Nanobody design against a Vulcanisaeta VapC toxin

The target was a VapC family toxin from a type II toxin-antitoxin system of Vulcanisaeta.

Target sequence: MRGKYLFDASALLLLLQRGDIITRTAVIKDIYILHLTIYEIGNVLWKEAHVLKRIRDPHRTAEIVQEILKQINMLADPPLAEVLRLSLSKGLTFYDASYVYAAESMGMTLVTEDKQILKSTSSAISFKEFVDAVARDNSRH

Starting nanobody, numbered sequentially rather than by an antibody scheme: QVQLQESGGGLVQPGGSLRLSCAASGTDVEFSYMGWYRQAPGKERELVASILISPFIFYAESVEGRFTISRDNVKNTLYLQMNSLKPEDTAMYYCRDFFSGSWGQGTQVTVSS

Modelled complex:
């Protein structure tokens, strides 16, 4: 596994559940997110705390998550005009088009759980496919 | 320095239950990223469950619905409640703190009639 991977929020949520992966520097150095992804994760935490009432200490939880996210590479925001053009031509939301555009323009594999993107974007893979790729590299050393 | 000590393993019949404990020192289990691994004879260690903060809890597919990871912040202890045990759950079980990379010494679970 030598490529670079752009994670959308759906894949990042699954990555955050995998302490065995998120703590491996050799893997994390090839993972990227957008600034948009930070706000999407923040909204998930808000829902867990406020709506679902599953978080006892929201501030401390956010601090821990933020420390983990600081170890993940951040891409510069993609240009608004190009993302809008892609979104309109492909029938994607602006948010989905931001991920697709960023991955394509930077030559990255998009990791996502969005079934429409997985079906329509040949360079996109699921989180499970990403984990399988990481497992193969670990076993070969 | 992080130190982890597992206990609660033993011999149990299929369908039975066990609760594993992992006592920690040198780290605060409430704010650490911790997990349980298992290793059956001739196999590699595999992650069984891990916990950071809700919603960031993971279970391997083979144990989901049967095992529950939890912690007691007062006792600074991580738990693995194992229900509906099967012979294929037989393994040495290890606690791990992902942030420090530390492992416990393991506790044996044997599921057999």
């Amino acid at each position: 596994m030598r490529g670079k991977y752009l994670f959308d929020a759906s894949a990042l949520l699954l990555l955050l559940q995998r302490g065995d992966i998120i703590t491996r520097t050799a893997v994390i150095k090839d993972i990227y997110i957008l600034h948009l992804t930070i706000y999407e994760i923040g909204n998930v935490l808000w829902k867990e705390a406020h709506v679902l009432k599953r978080i006892r200490d929201p501030h401390r939880t956010a601090e821990i998550v933020q420390e983990i996210l600081k170890q993940i590479n951040m891409l510069a925001d993609p240009p608004l005009a190009e993302v809008l053009r892609l979104s309109l031509s492909k029938g994607l939301t602006f948010y989905d088009a931001s991920y697709v555009y960023a991955a394509e323009s930077m030559g990255m594999t998009l990791v996502t759980e969005d079934k429409q993107i997985l079906k329509s974007t040949s360079s996109a893979i699921s989180f499970k496919e990403f984990v399988d790729a990481v497992a193969r590299d670990n076993s070969r050393h | 320095q992080v130190q982890l000590q597992e206990s609660g393993g033993g011999l149990v019949q299929p369908g039975g239950s066990l609760r594993l404990s992992c006592a920690a020192s040198g780290t605060d289990v409430e704010f650490s990223y911790m997990g349980w691994y298992r290793q059956a004879p001739g196999k590699e260690r595999e992650l069984v469950a891990s916990i950071l903060i809700s919603p960031f809890i993971f279970y391997a597919e083979s144990v989901e619905g049967r095992f529950t990871i939890s912690r007691d912040n007062v006792k600074n202890t991580l738990y693995l409640q194992m229900n509906s045990l099967k012979p294929e759950d037989t393994a040495m079980y290890y606690c791990r703190d992902f942030f420090s990379g530390s492992w416990g010494q393991g506790t044996q679970v044997t599921v057999s009639s």

All structures and binding outcomes described here were predicted by a model, not measured.

Step 1. The predicted effect on binding of leucine in place of both Phe56 in CDR2 and Phe98 in CDR3 was strongly negative. Phe56 had rested against target Leu13, Leu16 and Gln17, whereas leucine reached only Gln17. Leu98 kept target Gly19 and exchanged Asp20 for Thr23. Uncovering the target's leucines plausibly cost hydrophobic contact, though either edit could have contributed. The starting design remained the parent.

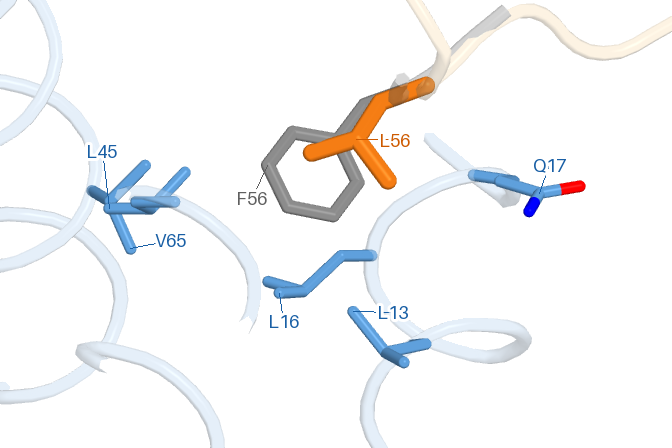
Leucine in place of Phe56 near target Leu13, Leu16 and Gln17, with the old side chain gray, the new one orange and target residues blue. These views use one predicted model apiece and draw its polar contacts as dashes; the text counts only contacts that most of the models share.

Step 2. The CDR1 variant with histidine in place of Phe31 and alanine in place of Tyr33, set against the parent, was predicted to be a roughly equivalent binder. His31 kept target Arg60 but lost Ile64. Tyr33 had hydrogen-bonded to the target backbone from Leu16 to Gly19, while alanine only grazed Gly19. New contacts from binder Leu52 and Ser54 may have compensated. Neither edit was kept.

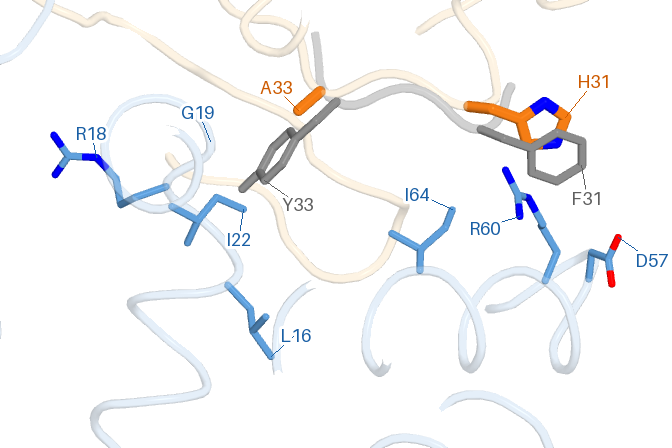
Histidine in place of Phe31 and alanine in place of Tyr33, with target Leu16, Gly19, Arg60 and Ile64.

Step 3. Consider leucine in place of Tyr33 and histidine in place of Phe56, which together worsened predicted binding. Leu33 touched target Gln17, Gly19 and Ile22 without the tyrosine's hydrogen bonds. His56 kept target Leu13 and made a backbone hydrogen bond to Gln17, but neither new residue covered Leu16. A polar ring may have suited that hydrophobic spot poorly, although the edits were not separated. The parent stood.

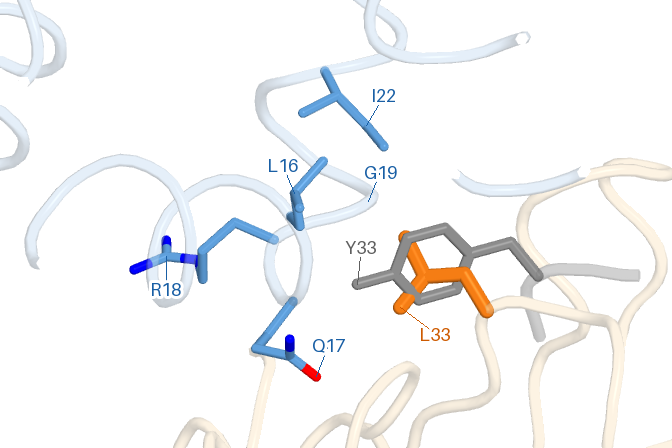
Leucine in place of Tyr33, with target Leu16 through Gly19 and Ile22.

Step 4. The computed effect of arginine in place of Phe56 and leucine in place of Phe98 was strongly negative. Neither new residue could be placed reliably, so contacts could not explain the result. Putting a charge beside target Leu13 and Leu16 would generally be costly, but that remained conjecture. Both edits were dropped.

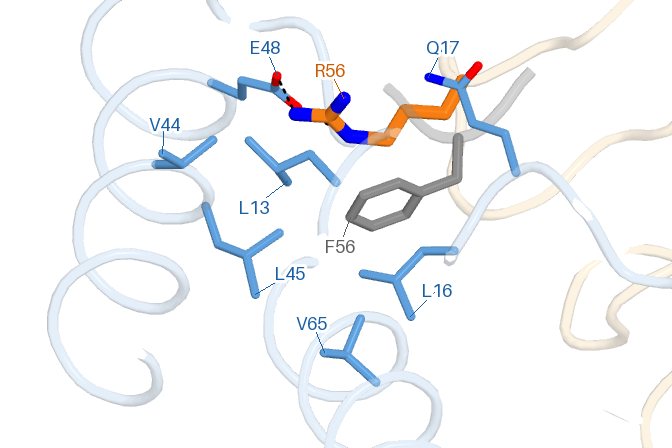
Arginine in place of Phe56, with target Leu13, Leu16, Gln17 and Glu48.

Step 5. The variant with aspartate in place of Ile57 in CDR2 was a weaker predicted binder than the parent and was set aside. Both side chains merely brushed target Gln17, leaving no clear explanation at the interface. The edit may instead have unsettled the binder's own loop between Phe56 and Phe58.

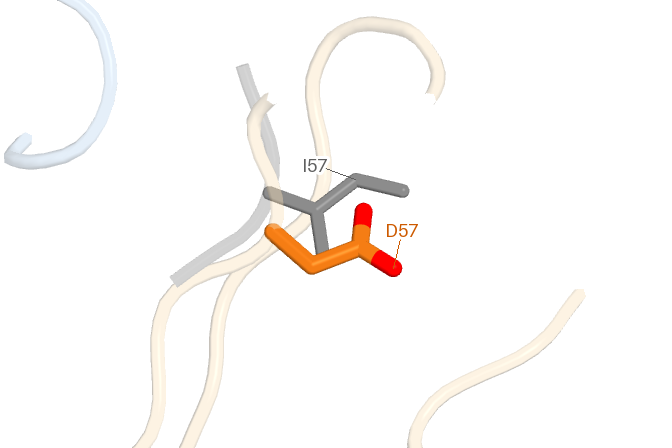
Aspartate in place of binder Ile57, with no target residue near enough to draw.

Step 6. Consider tyrosine in place of Ser54 in CDR2, which improved modelled binding. Serine had scarcely reached target Glu48, Arg54 and Ile55. Tyrosine hydrogen-bonded to target Glu48 and Arg54 and lay against the loop residues Arg54 and Ile55, suggesting that its ring filled a gap. Elsewhere, binder Leu52 gained target Ile68 and CDR3 gained Thr23, while binder Phe31 lost Ile64. This variant became the parent.

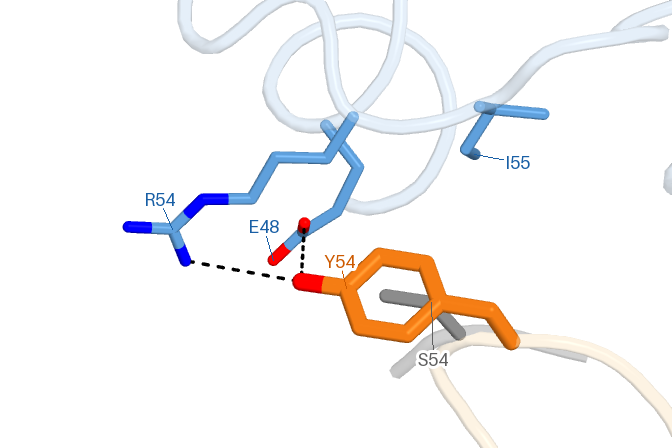
Tyrosine in place of binder Ser54, with target Glu48, Arg54 and Ile55.

Step 7. The effect of isoleucine in place of Phe56 and tyrosine in place of Phe58, both in CDR2, was predicted to be negative. In this parent, Phe56 reached a hydrophobic patch of target Leu13, Leu16, Leu45 and Val65. Isoleucine lost that patch and retained only Gln17. Tyr58 preserved the contacts with target Gln17 and Arg18, making the shorter side chain at 56 the likelier cause. The parent was retained.

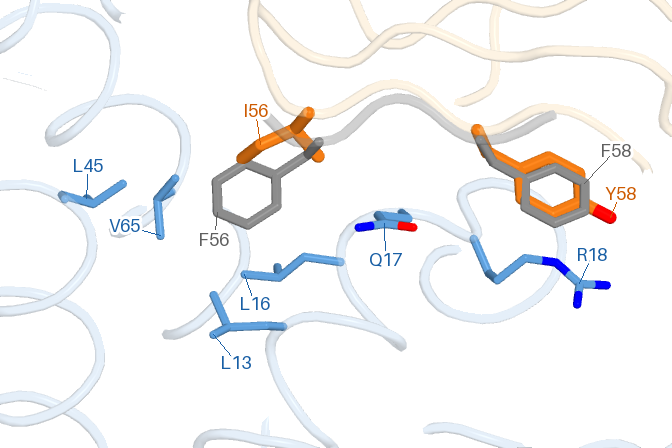
Isoleucine in place of Phe56 and tyrosine in place of Phe58, with target Leu13, Leu16, Gln17, Arg18, Leu45 and Val65.

Step 8. The variant with histidine in place of Phe31, set against the parent, was computed to bind about equally well. Histidine still leaned on target Arg60 and added a hydrogen bond to it. The position apparently tolerated a polar ring, but the extra bond brought no evident gain, and Phe31 stayed.

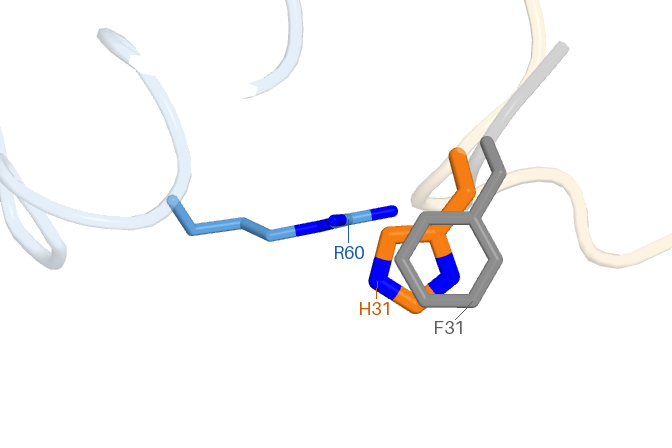
Histidine in place of Phe31, with target Arg60.

Step 9. Consider tryptophan in place of Glu30 in CDR1 and arginine in place of Tyr54, which greatly worsened predicted binding. Trp30 met target Arg56, where glutamate had made no lasting contact. The binder's new arginine lost the tyrosine's hydrogen bonds and its contact with target Ile55, and sat close to the target's own Arg54. Charge repulsion was a plausible cause, though the tryptophan could not be cleared. Neither edit went forward.

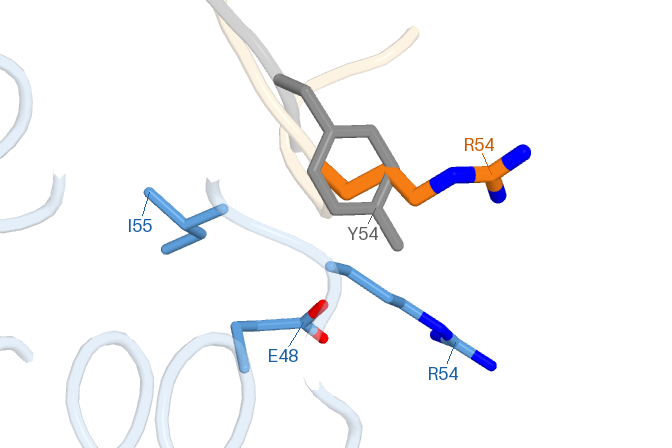
Arginine in place of binder Tyr54, with target Glu48, Arg54 and Ile55.

Step 10. The modelled effect of aspartate in place of Phe58 and serine in place of Phe98 was strongly negative. Phe58 had covered target Gln17 and Arg18, and Phe98 had covered Gly19, Asp20 and Thr23. The positions of their small polar replacements were too uncertain to interpret, so loss of aromatic surface was only a possible explanation. The parent was unchanged.

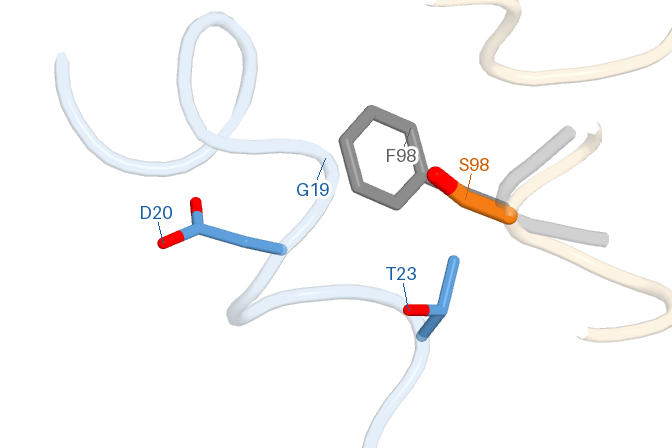
Serine in place of Phe98, with target Gly19, Asp20 and Thr23.

Step 11. The CDR2 variant with phenylalanine in place of Leu52 and isoleucine in place of Pro55 was a stronger predicted binder than the parent, and replaced it. Each position kept its target partners, Ile64 and Ile68 for 52 and Glu48 for 55. Binder Phe31 gained target Asp57 and Ile64, while Tyr54 lost its hydrogen bond to Glu48. Larger hydrophobic side chains may have fitted more closely, or removing proline may have let the loop settle, but the contacts did not resolve which.

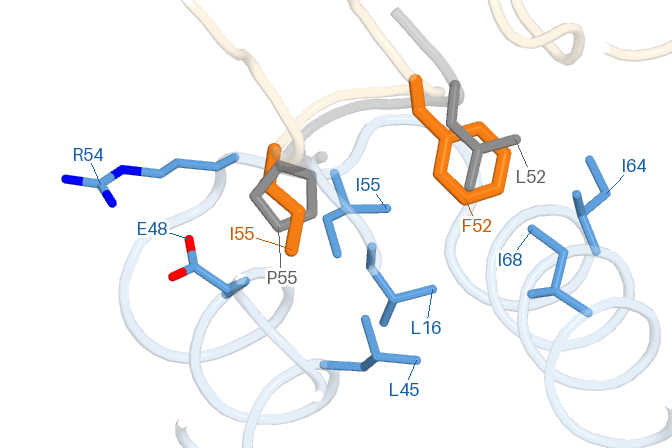
Phenylalanine in place of Leu52 and isoleucine in place of Pro55, with target Glu48, Ile64 and Ile68.

Step 12. Consider arginine in place of Phe31 and leucine in place of Phe98, which sharply worsened computed binding. Arg31 kept target Arg60 and Ile64 but lost Asp57, and its positive charge beside Arg60 probably caused repulsion. Leu98 still touched target Gly19 and Asp20, yet it had also featured in the large losses of steps 1 and 4 and may have shared the blame. Both edits were discarded.

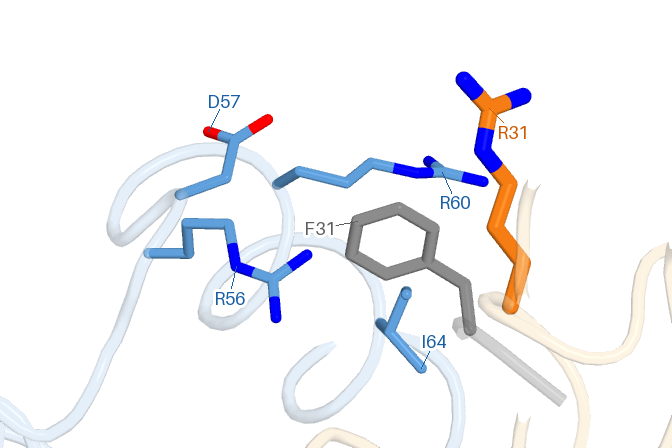
Arginine in place of Phe31, with target Arg56, Asp57, Arg60 and Ile64.

Step 13. The expected effect on binding of serine in place of Phe58 and tyrosine in place of Phe98 was strongly negative. Ser58 kept target Gln17 but no longer reached Arg18, and binder Tyr33 lost its hydrogen bond to the Gln17 backbone. Tyr98 met target Gly19 and Asp20 as before. Losing the ring at 58 seemed the simpler explanation, although the added hydroxyl at 98 might also have mattered. The parent stood.

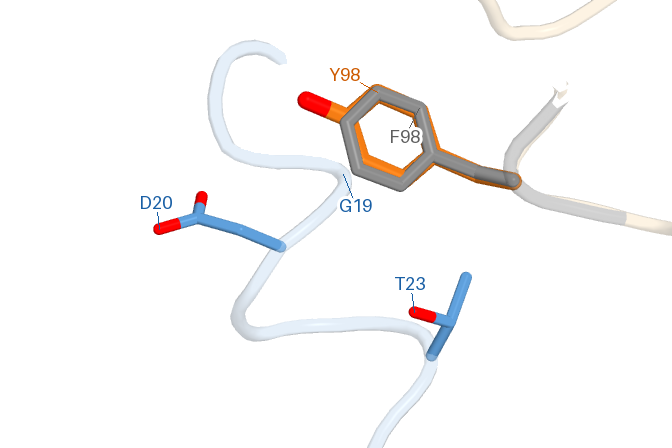
Tyrosine in place of Phe98, with target Gly19, Asp20 and Thr23.

Step 14. The variant with tyrosine in place of Phe31 and serine in place of Ile53 in CDR2, set against the parent, was modelled as a weaker binder. Tyr31 kept the old contacts and added a hydrogen bond to target Asp57, while Ser53 replaced nonpolar contact with target Thr61 by a hydrogen bond. Such bonds compete with water and may not have repaid the lost hydrophobic bulk. The pair was not adopted.

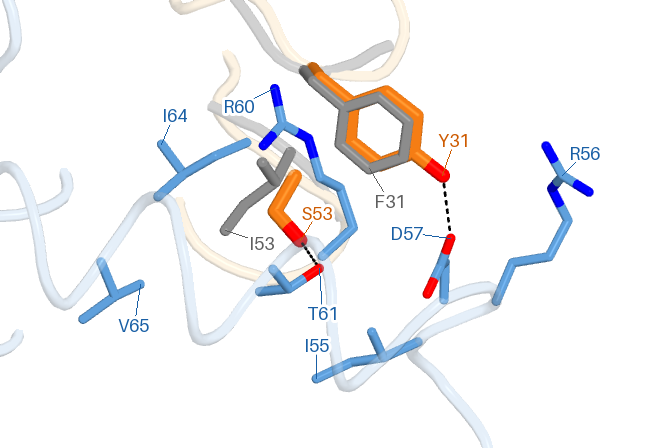
Tyrosine in place of Phe31 and serine in place of Ile53, with target Asp57, Arg60, Thr61 and Ile64.

Step 15. Consider tyrosine in place of Phe58, which left predicted binding about the same. Either ring lay against target Gln17 and Arg18, so the hydroxyl appeared to add little, and Phe58 stayed. Although made on a later parent, this edit supported the inference that Ile56 had caused the loss in step 7.

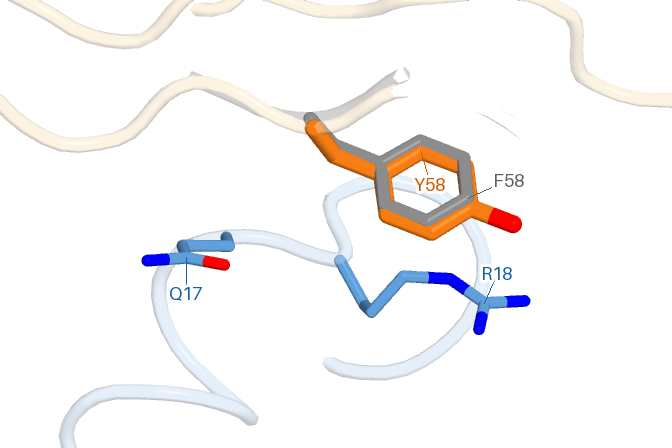
Tyrosine in place of Phe58, with target Gln17 and Arg18.

Step 16. The predicted effect of phenylalanine in place of Tyr33 and leucine in place of Ile53 was positive. Phe33 gave up the hydrogen bonds to the target backbone but lay along Leu16 through Gly19 and reached Ile22. Leu53 kept target Thr61 and added Ile64. Broader nonpolar contact probably outweighed the lost bonds, though neither edit could be credited alone. Both were kept.

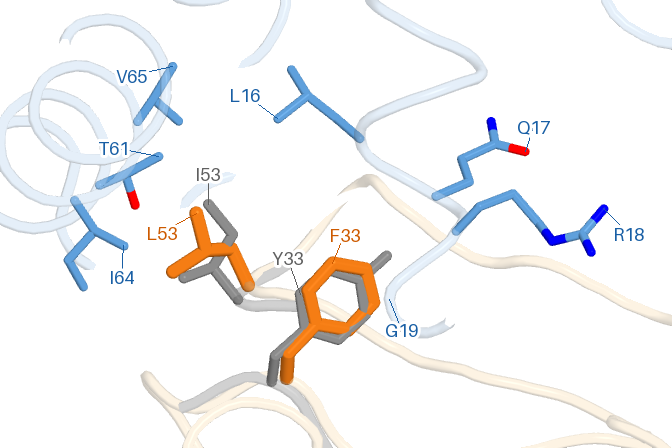
Phenylalanine in place of Tyr33 and leucine in place of Ile53, with target Leu16 through Gly19, Thr61 and Ile64.

The design from step 16 was the best overall, with a confidently modelled interface and far better predicted binding than the start. It carried the new residues Phe33, Phe52, Leu53, Tyr54 and Ile55. In its model, binder Tyr54 rested on target Ile55 and Arg56 without its earlier hydrogen bonds, and binder Glu30 formed a salt bridge with target Arg56.

Final sequence: QVQLQESGGGLVQPGGSLRLSCAASGTDVEFSFMGWYRQAPGKERELVASIFLYIFIFYAESVEGRFTISRDNVKNTLYLQMNSLKPEDTAMYYCRDFFSGSWGQGTQVTVSS

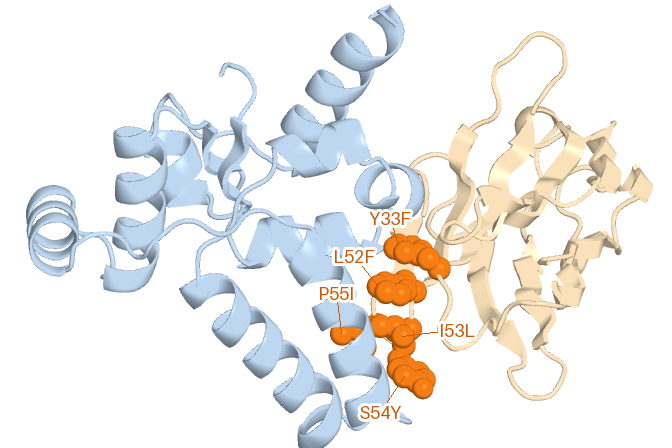
The final complex, with the target pale blue, the binder pale orange and side chains that differ from the start as orange spheres.

The predictions favored a largely aromatic, hydrophobic binder surface. Along the target stretch from Leu13 to Ile22, that meant phenylalanine at binder positions 33 and 56 and either phenylalanine or tyrosine at 58. Phe98 also seemed worth keeping, although, like Phe56, it was never edited alone. Against the target helix bearing Thr61, Ile64 and Ile68, they favored binder Phe52 and Leu53, each introduced in a pair, beside the unedited Phe99. Binder position 31 accepted phenylalanine or histidine, and 55 accepted isoleucine. Tyrosine at 54, reaching the target loop, was the only gain traced to a single edit.

The predictions argued against aspartate at binder position 57 and, from paired edits, against arginine at 31 or 54, where it faced target arginines. Pairs that replaced Phe56 or Phe98, or put small polar residues at 53 or 58, also fared poorly. Added hydrogen bonds were an unreliable guide, and the predictions more often favored large uncharged side chains that covered the target's surface.